# Redesigning a nanobody against an IS3/IS911 family transposase

The target is a transposase IS3/IS911 family protein from Bacillota, or possibly one domain of it.

Target sequence: MRIKGVRKNLTLEDRVEVVKHYLEISRDYSETAIKFEVSYQQVYQWVQKYNKFGVDGLIDRRGKRKAEDELTEVEKLKLNIKLLEAKNRRIELENAFLKKLNELEGV

Starting nanobody, numbered sequentially along the chain: QVQLVESGGGLVQAGGSLRLSCVVSGSVSNPIAMGWYRQAPGKQRELVAAITVSGITLYVDSVKGRFTISKDNAKKTVYLQMNSLKPEDTADYFCNLTYGPDLRNGVWGQGTQVTVSS

Predicted structure:
């Protein structure tokens, strides 16, 4: 248990799961922050960095991140695919909603 | 808890333009889409336009080419730009937010009146 610096040290995979939840499910920085026990600012920044740089924007380059800097391109690609699949499932949900809405209103 | 507040309605001559705004206060988990609906006196509420969280839009045929739905995520606002207005567009306009896996409408605003004079 840490008394100072109350936030957890998160792995890249943890940060990917945070961004995945935001993009696919929540679209709410506060809900996501509460769910994953991180700060609002962390969720906001990770989402902004992911939108701009993909998984590379989530890599922590400070002292603990030496292992993250050593990720292979294949490992980075797998994480990018995971997030792209989440976005695709979200888009499929939205298209299904619009199709139903059009059917109901098109009568 | 979440609330929707519409604004921008008013009286306008046929051929004119208005821009409606719908401000969202609070938040919901799993938002799907926001939409504009309208209800003329004595008629059922009908869809006008919808926009999903990812930005996919839908318009009913009667407003295509004249109305544009858009959003500003930073302001938590959804807009309806209404151009080339006709007397038939006269109605109360309502904003809606749909969320969760249920495809039914979730939250409604109180409405804003649009009156188009000939």
């Amino acid at each position: 248990m840490r008394i100072k610096g109350v936030r957890k040290n998160l792995t890249l995979e943890d940060r990917v799961e945070v961004v995945k939840h935001y993009l696919e499910i929540s679209r709410d920085y506060s809900e996501t922050a509460i769910k994953f026990e991180v700060s609002y600012q962390q969720v906001y920044q990770w989402v902004q960095k992911y939108n701009k740089f993909g998984v590379d924007g989530l890599i922590d380059r400070r002292g603990k991140r030496k292992a993250e800097d050593e990720l292979t391109e294949v490992e980075k690609l797998k994480l990018n695919i995971k997030l792209l699949e989440a976005k695709n499932r979200r888009i499929e949900l939205e298209n299904a909603f619009l199709k139903k809405l059009n059917e109901l209103e098109g009568v | 808890q979440v609330q929707l507040v519409e604004s921008g309605g008013g009286l306008v001559q046929a051929g004119g333009s208005l821009r409606l705004s719908c401000v969202v206060s609070g938040s919901v988990s799993n938002p799907i889409a926001m939409g504009w609906y309208r209800q003329a006196p004595g008629k059922q509420r009908e869809l006008v336009a919808a926009i999903t969280v990812s930005g996919i839009t839908l318009y009913v045929d009667s407003v295509k080419g004249r109305f544009t739905i858009s959003k500003d995520n930073a302001k938590k606002t959804v807009y309806l730009q209404m151009n080339s207005l006709k007397p038939e567009d006269t109605a109360d306009y309502f904003c809606n937010l749909t969320y969760g896996p249920d495809l039914r409408n979730g939250v409604w605003g109180q409405g804003t009146q649009v009156t188009v004079s000939s």

All structures and changes in binding described here are computed predictions, not measurements.

## Round 1: serine in place of Thr52, arginine in place of Leu58

In the binder's CDR2, Thr52 hydrogen-bonds to target Glu94 and touches Leu98, while Leu58 lies against target Leu98, Leu101 and Asn102. Following both changes, the complex shows essentially unchanged predicted binding, so the starting design remains the running best.

Serine keeps the hydrogen bond but loses target Leu98. Arginine gives up target Leu101 and bonds to Asn95. Polar gains may offset lost packing.

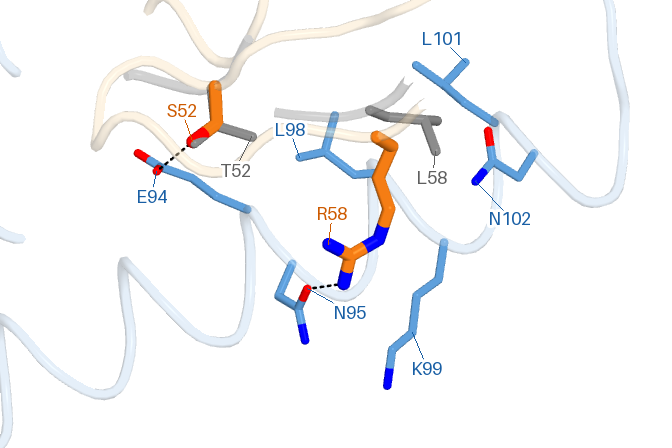
Positions 52 and 58 near target Glu94, Asn95 and Leu98, with old side chains gray, new ones orange and target residues blue. Only one of the repeated predictions is pictured each time, with dashes for its possible hydrogen bonds; some don't hold up in repeat predictions, and the text doesn't count them.

## Round 2: lysine in place of Ser29

Ser29, in CDR1, only grazes target Ser26 and Glu31. In the lysine variant, the modelled bond with the target is about as strong as in the running best, which stays.

Lysine reaches target Glu31, but despite their opposite charges, this peripheral contact seems to add little.

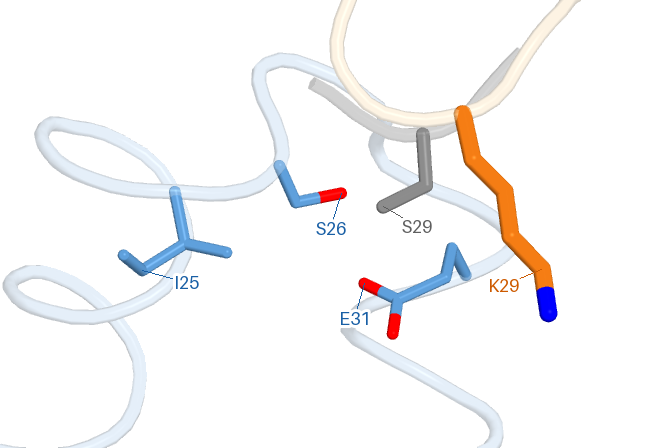
Lysine in place of Ser29, beside target Ile25, Ser26 and Glu31.

## Round 3: tyrosine in place of Val28, arginine in place of Val53

Val28, in CDR1, brushes target Ser26 and Asp28, and Val53, in CDR2, rests on target Arg27. With these changes, the binder is predicted to hold the target far less firmly, and both are discarded.

No reliable binding arrangement emerges. The new arginine might be repelled by target Arg27, but the bulky tyrosine could also be responsible.

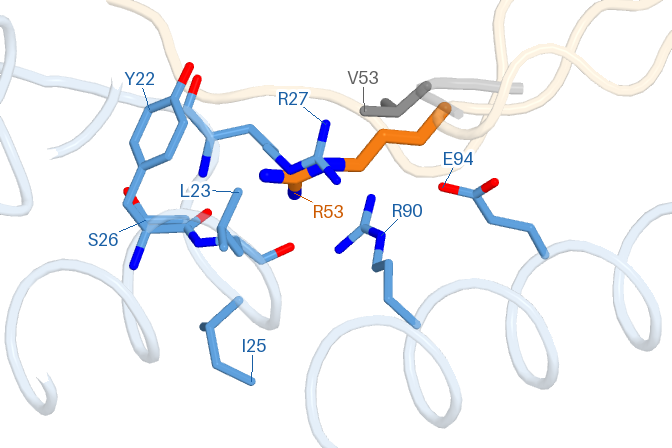
Arginine in place of Val53, overlaid on the earlier pose near target Arg27, Arg90 and Glu94.

## Round 4: leucine in place of Ser54

Ser54, in CDR2, hydrogen-bonds to target Glu94 through both backbone and side chain. Introducing leucine increases the binder's predicted affinity, and this variant becomes the running best.

Leucine keeps the backbone bond and nestles against target Arg27, Arg90, Ile91 and Glu94. Charged residues have nonpolar stems, and covering these along with Ile91 probably outweighs losing the serine's side-chain bond and the bond from binder Asn30 to target Arg90.

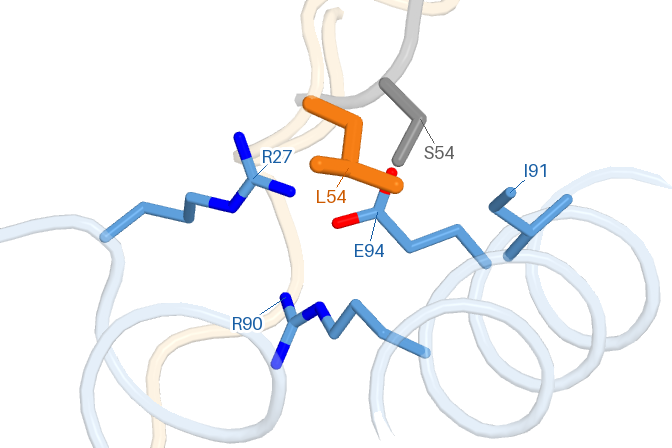
Leucine in place of Ser54, among target Arg27, Arg90, Ile91 and Glu94.

## Round 5: alanine in place of Val53, phenylalanine in place of Leu54

Val53 touches target Arg27 and bonds through its backbone to Glu94, while Leu54 occupies its new niche. Following these changes, the complex shows greatly impaired predicted binding, and neither is kept.

Alanine loses the backbone bond. Phenylalanine reaches target Lys87 but no longer packs against Arg90 or Glu94. Either change could be loosening the loop's fit.

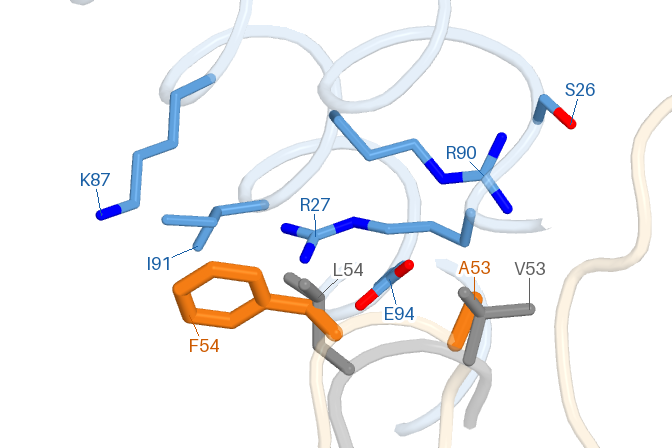
Alanine at 53 and phenylalanine at 54, near target Arg27, Lys87, Ile91 and Glu94.

## Round 6: glycine in place of Leu54, asparagine in place of Ile56

Leu54 covers the patch around target Ile91, and Ile56, also in CDR2, leans on target Leu98. In this variant, the computed bond with the target is much weaker than in the running best, which stands.

Glycine retains only the backbone bond to target Glu94, and asparagine scarcely reaches Leu98. Removing both hydrophobic side chains likely costs more than new contacts elsewhere repay.

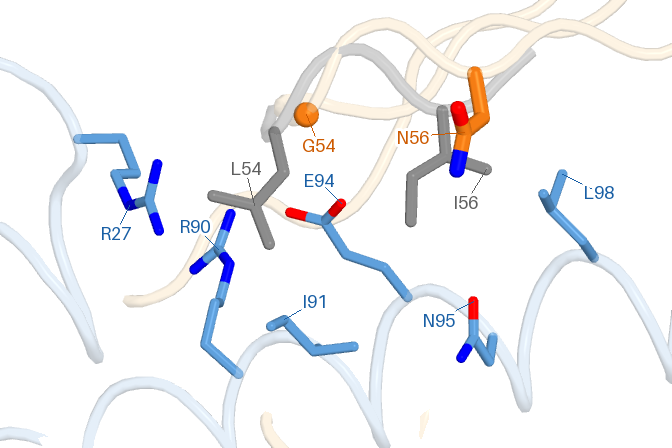
Glycine at 54 and asparagine at 56, near target Ile91, Glu94 and Leu98.

## Round 7: valine in place of Leu103

Leu103, in CDR3, lies against target Phe97. With valine, the binder is expected to hold the target about as firmly, and leucine stays.

Valine touches target Phe97, Lys100 and Leu104. Either aliphatic side chain appears adequate, and the wider contact brings no clear benefit.

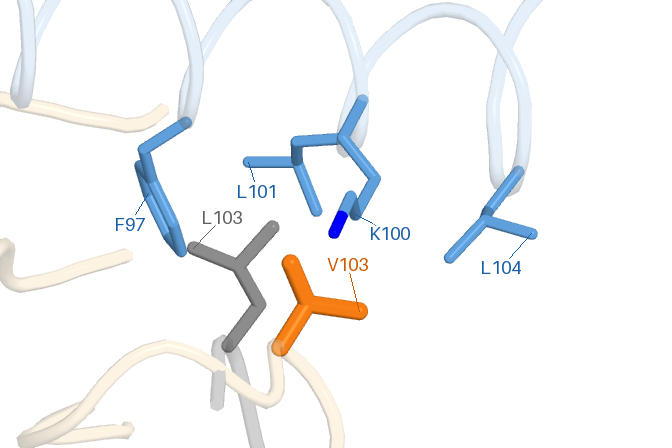
Valine in place of Leu103 near target Phe97, Lys100 and Leu104, with the old binder overlaid on the new pose.

## Round 8: valine in place of Ala50, phenylalanine in place of Leu54

Ala50, in CDR2, hardly reaches target Leu98 and Leu101, while Leu54 contacts target Arg27, Arg90, Ile91 and Glu94. Introducing the pair sharply decreases predicted affinity, and both are dropped.

Valine meets target Leu101, although binder Leu58 loses it, and phenylalanine keeps the leucine's partners. These contacts do not explain so large a loss. Phenylalanine at 54 is shared with round 5 and is therefore suspect, but neither round isolates it.

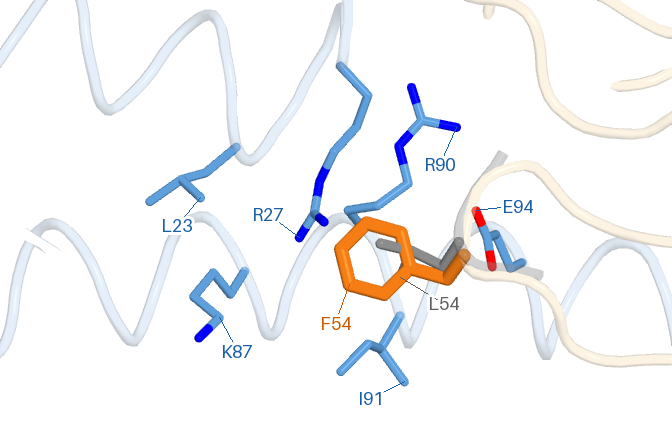
Phenylalanine in place of Leu54, among target Arg27, Arg90, Ile91 and Glu94.

## Round 9: valine in place of Asn30 and of Thr98

Asn30, in CDR1, touches target Ile25, and Thr98, in CDR3, sits against target Phe97. Following both changes, the complex shows improved predicted binding, and the variant becomes the running best.

Val30 only skims target Arg90 and Leu93. Val98 keeps the Phe97 contact, with a methyl replacing threonine's hydroxyl, which plausibly suits an aromatic neighbor. Binder Thr52 also reaches target Phe97, and framework Asn73 bonds to the backbone of target Arg27. The gain cannot be assigned to either valine alone.

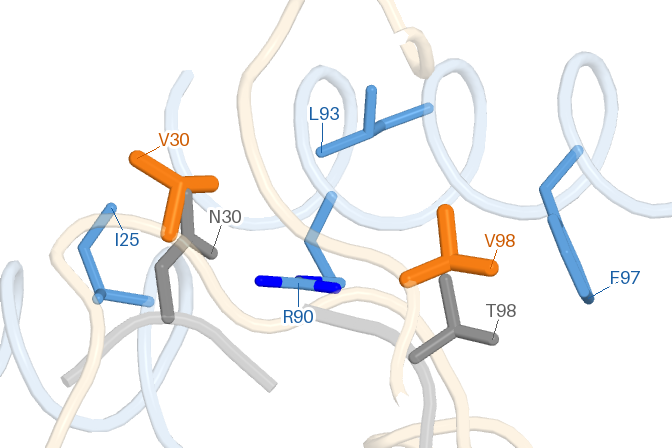
Valines at 30 and 98, near target Ile25, Arg90, Leu93 and Phe97.

## Round 10: leucine in place of Ala50

Ala50 makes only glancing contact with target Leu101. In the leucine variant, the predicted bond with the target is far weaker than in the running best, so alanine remains.

The binder finds no dependable pose. The larger side chain may be crowded in these surroundings, though there are no contacts to confirm this.

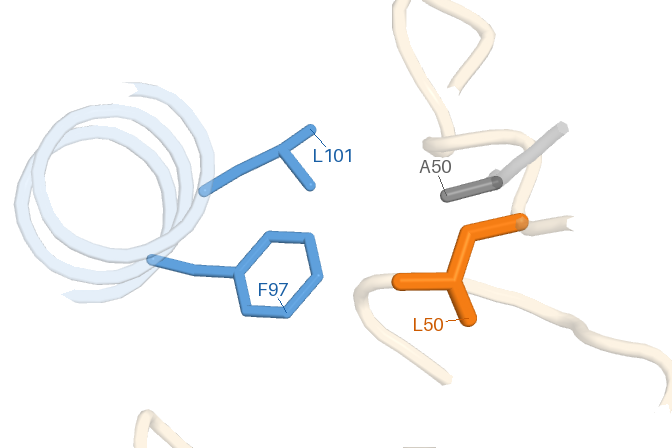
Leucine in place of Ala50, with target Phe97 and Leu101.

## Round 11: leucine in place of Ala50, lysine in place of Leu58

Ala50 sits at the edge of target Leu101, while Leu58 covers both that residue and target Leu98. With these changes, the binder is predicted to hold the target more firmly, and the pair enters the running best.

Leu50 now packs against target Phe97 and Leu101. Lys58 keeps target Leu98, leaves Leu101 and reaches Val107, as does framework Leu47. Only the lysine distinguishes this variant from round 10, so the value of Leu50 depends on position 58. Perhaps two leucines compete for the same space, whereas flexible lysine moves aside.

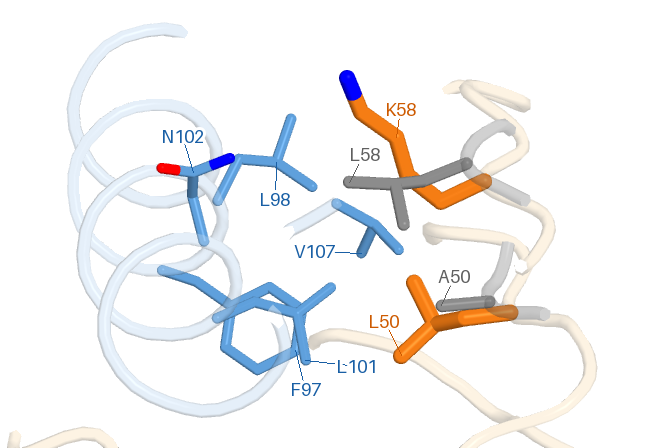
Leucine at 50 and lysine at 58, near target Phe97, Leu98, Leu101 and Val107.

## Round 12: aspartate in place of Ala33

Ala33, in CDR1, rests against target Phe97. Introducing aspartate greatly decreases the binder's computed affinity, and the change is rejected.

No convincing complex forms in the model. A carboxylate here would probably be stripped of water against the aromatic ring, and might also be repelled by target Glu94.

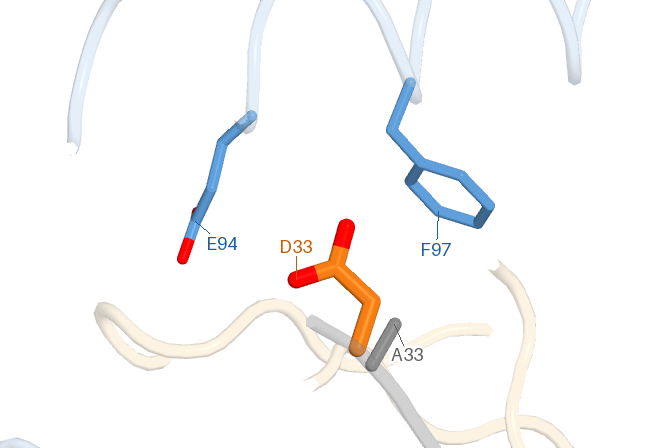
Aspartate in place of Ala33, overlaid on the earlier pose near target Glu94 and Phe97.

## Round 13: lysine in place of Leu54, aspartate in place of Leu103

Leu54 lies among target Arg27, Arg90, Ile91 and Glu94, and Leu103 touches target Ala96 and Phe97. Following these changes, the complex shows severely impaired predicted binding, and both leucines stay.

The pose becomes uncertain. Lysine would sit between positively charged arginines and aspartate beside a nonpolar patch, so either could be at fault.

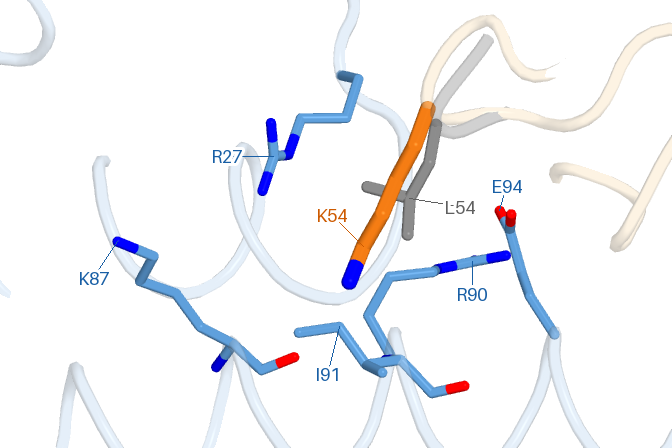
Lysine in place of Leu54, overlaid on the earlier pose near target Arg27, Arg90 and Glu94.

## Round 14: tyrosine in place of Leu54, leucine in place of Pro101

Leu54 fills the niche beside target Ile91, while Pro101, in CDR3, just brushes target Leu93. In this variant, the modelled bond with the target is weaker than in the running best, which is retained.

Tyrosine keeps the leucine's partners, adds target Lys87 and bonds to the backbone of target Leu23. The new leucine at 101 makes little contact. Elsewhere, binder Lys58 trades its packing for a bond to target Asn102, and binder Leu47 loses target Val107. The ring may shift the binder, gaining locally at a cost across the interface.

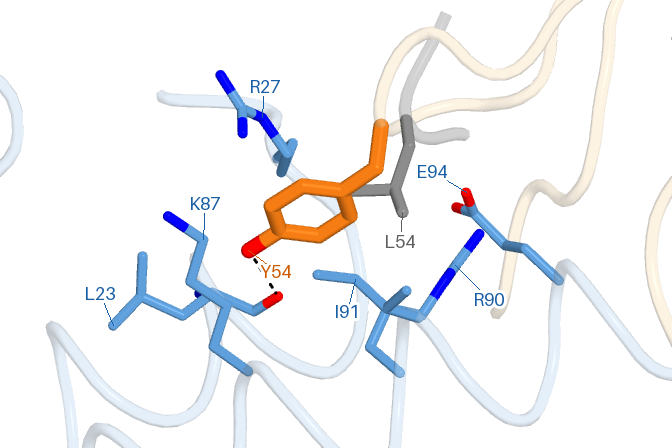
Tyrosine in place of Leu54, near target Leu23, Arg27, Lys87 and Ile91.

## Round 15: proline in place of Val98, phenylalanine in place of Pro101

Val98 contacts target Phe97, and Pro101 is marginally in touch with target Leu93. With these changes, the binder is predicted to hold the target about as firmly, so the running best stands.

Pro98 makes no consistent contact, but Phe101 spreads over target Leu93, Ala96, Phe97 and Lys100. That gain may balance the loss at 98 and of contacts from binder Pro31 and Val53 to target Arg90.

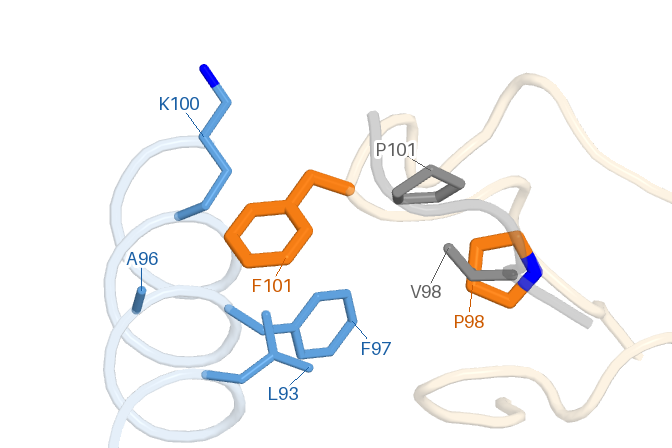
Proline at 98 and phenylalanine at 101 near target Leu93 and Phe97, with the old binder overlaid on the new pose.

## Round 16: threonine in place of Val30, leucine in place of Val98

Val30 lightly touches target Arg90 and Leu93, and Val98 sits against target Phe97. Introducing these changes decreases predicted affinity, and both valines are kept.

Thr30 meets target Ile25, and Leu98 of the binder still contacts target Phe97. The contacts offer no clear explanation for the decline.

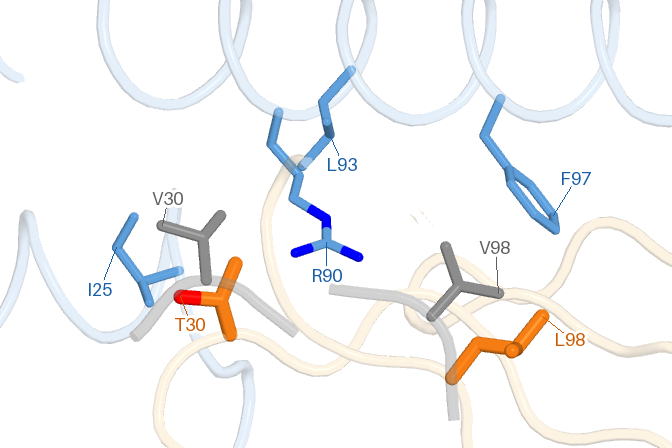
Threonine at 30 and leucine at 98, near target Ile25, Leu93 and Phe97.

## Round 17: arginine in place of Ser29, isoleucine in place of Leu50

Ser29 grazes target Ile25, while Leu50 lies against target Phe97 and Leu101. Following these changes, the complex shows greatly impaired predicted binding, and neither is adopted.

Arginine finds no lasting partner. Isoleucine keeps the leucine's contacts, but binder Leu47 loses target Leu101, and binder Pro31 and Val53 lose target Arg90. Branching nearer the backbone may disturb the fit, although the arginine cannot be excluded.

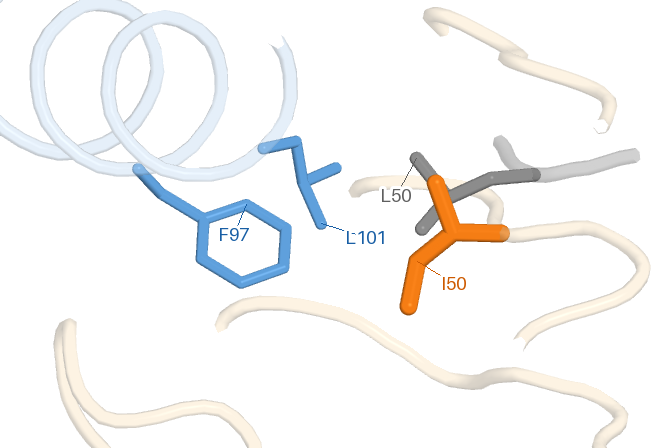
Isoleucine in place of Leu50, beside target Phe97 and Leu101.

## Round 18: leucine in place of Ile32, proline in place of Val53

Ile32, in CDR1, contacts target Leu93 and Phe97. Val53 touches target Ser26, Arg27 and Arg90 and bonds through its backbone to Glu94. In this variant, the computed bond with the target is far weaker than in the running best, which stays.

No trustworthy pose results. Proline lacks the backbone hydrogen that could bond to target Glu94, a plausible cause, though leucine's different shape may contribute.

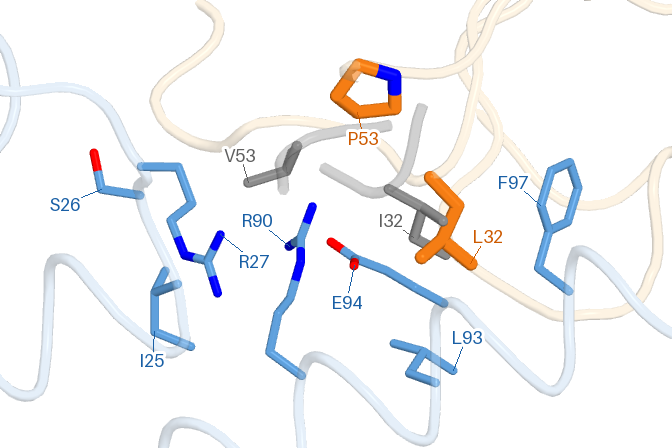
Leucine at 32 and proline at 53, near target Arg27, Leu93, Glu94 and Phe97.

## Round 19: serine in place of Leu54

Leu54 packs against target Arg27, Arg90, Ile91 and Glu94, and serine is the starting residue here. With serine, the binder is predicted to hold the target less firmly, so leucine remains.

The side-chain bond to target Glu94 returns, but the local packing disappears, and binder Leu47 loses target Leu101, Glu105 and Val107. As in round 4, well-fitted nonpolar contact appears to be worth more here than the hydrogen bond.

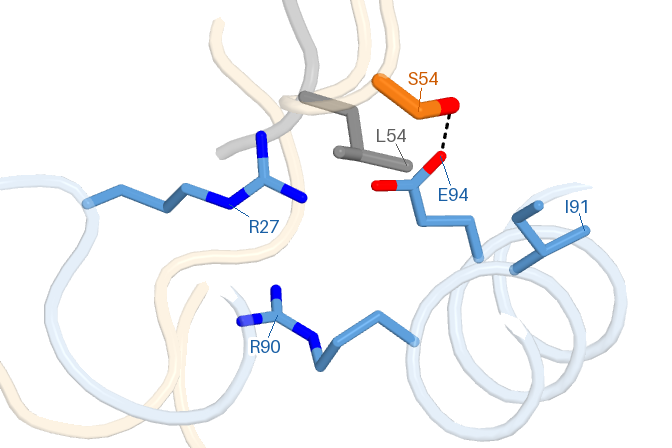
Serine in place of Leu54, near target Arg27, Arg90, Ile91 and Glu94.

## What this target wants from a binder

The best design overall comes from round 11 and carries Val30, Leu50, Leu54, Lys58 and Val98. Its interface is confidently modelled, and its predicted binding is far stronger than that of the starting nanobody.

Final sequence: QVQLVESGGGLVQAGGSLRLSCVVSGSVSVPIAMGWYRQAPGKQRELVALITVLGITKYVDSVKGRFTISKDNAKKTVYLQMNSLKPEDTADYFCNLVYGPDLRNGVWGQGTQVTVSS

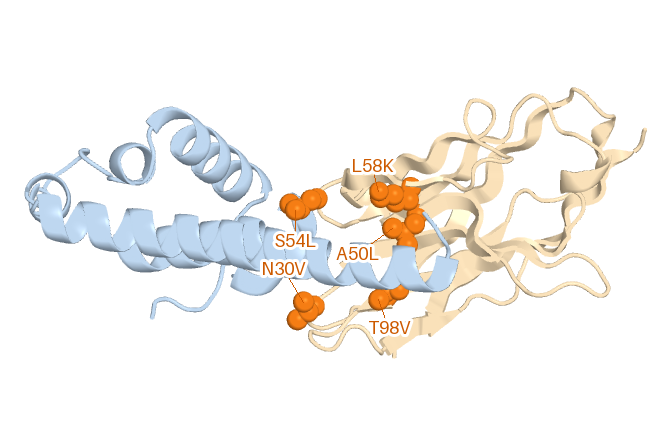
The final complex, with the target pale blue, the binder pale orange and side chains that differ from the start as orange spheres.

The predictions favor nonpolar cover for the target's helical face. Binder Ile32, Ala33, Leu50, Val98 and Leu103 surround target Phe97, with valine also tolerated at 103. Binder Leu47 and Leu50 cover target Leu101, while Thr52, Ile56 and Lys58 meet target Leu98. Leucine at 50 is favored with lysine at 58, but not with leucine there.

Target Glu94 is the main polar anchor, bonded by binder Thr52 and the backbone at 53 and 54. Binder Pro31 and Asn73 add bonds to target Arg90 and Arg27, respectively. The modelled preference at 54 is leucine, and at 53 valine fares best of the residues tried. Val30 is favored as part of a pair with Val98, despite its slight contact.

The predictions argue against aspartate near target Phe97 and serine at 54. Variants with glycine, lysine or a ring at 54, or with Val53 replaced, also fare worse, though always alongside another change. Additional contacts alone do not ensure better predicted binding, since each side chain must also fit with its neighbors.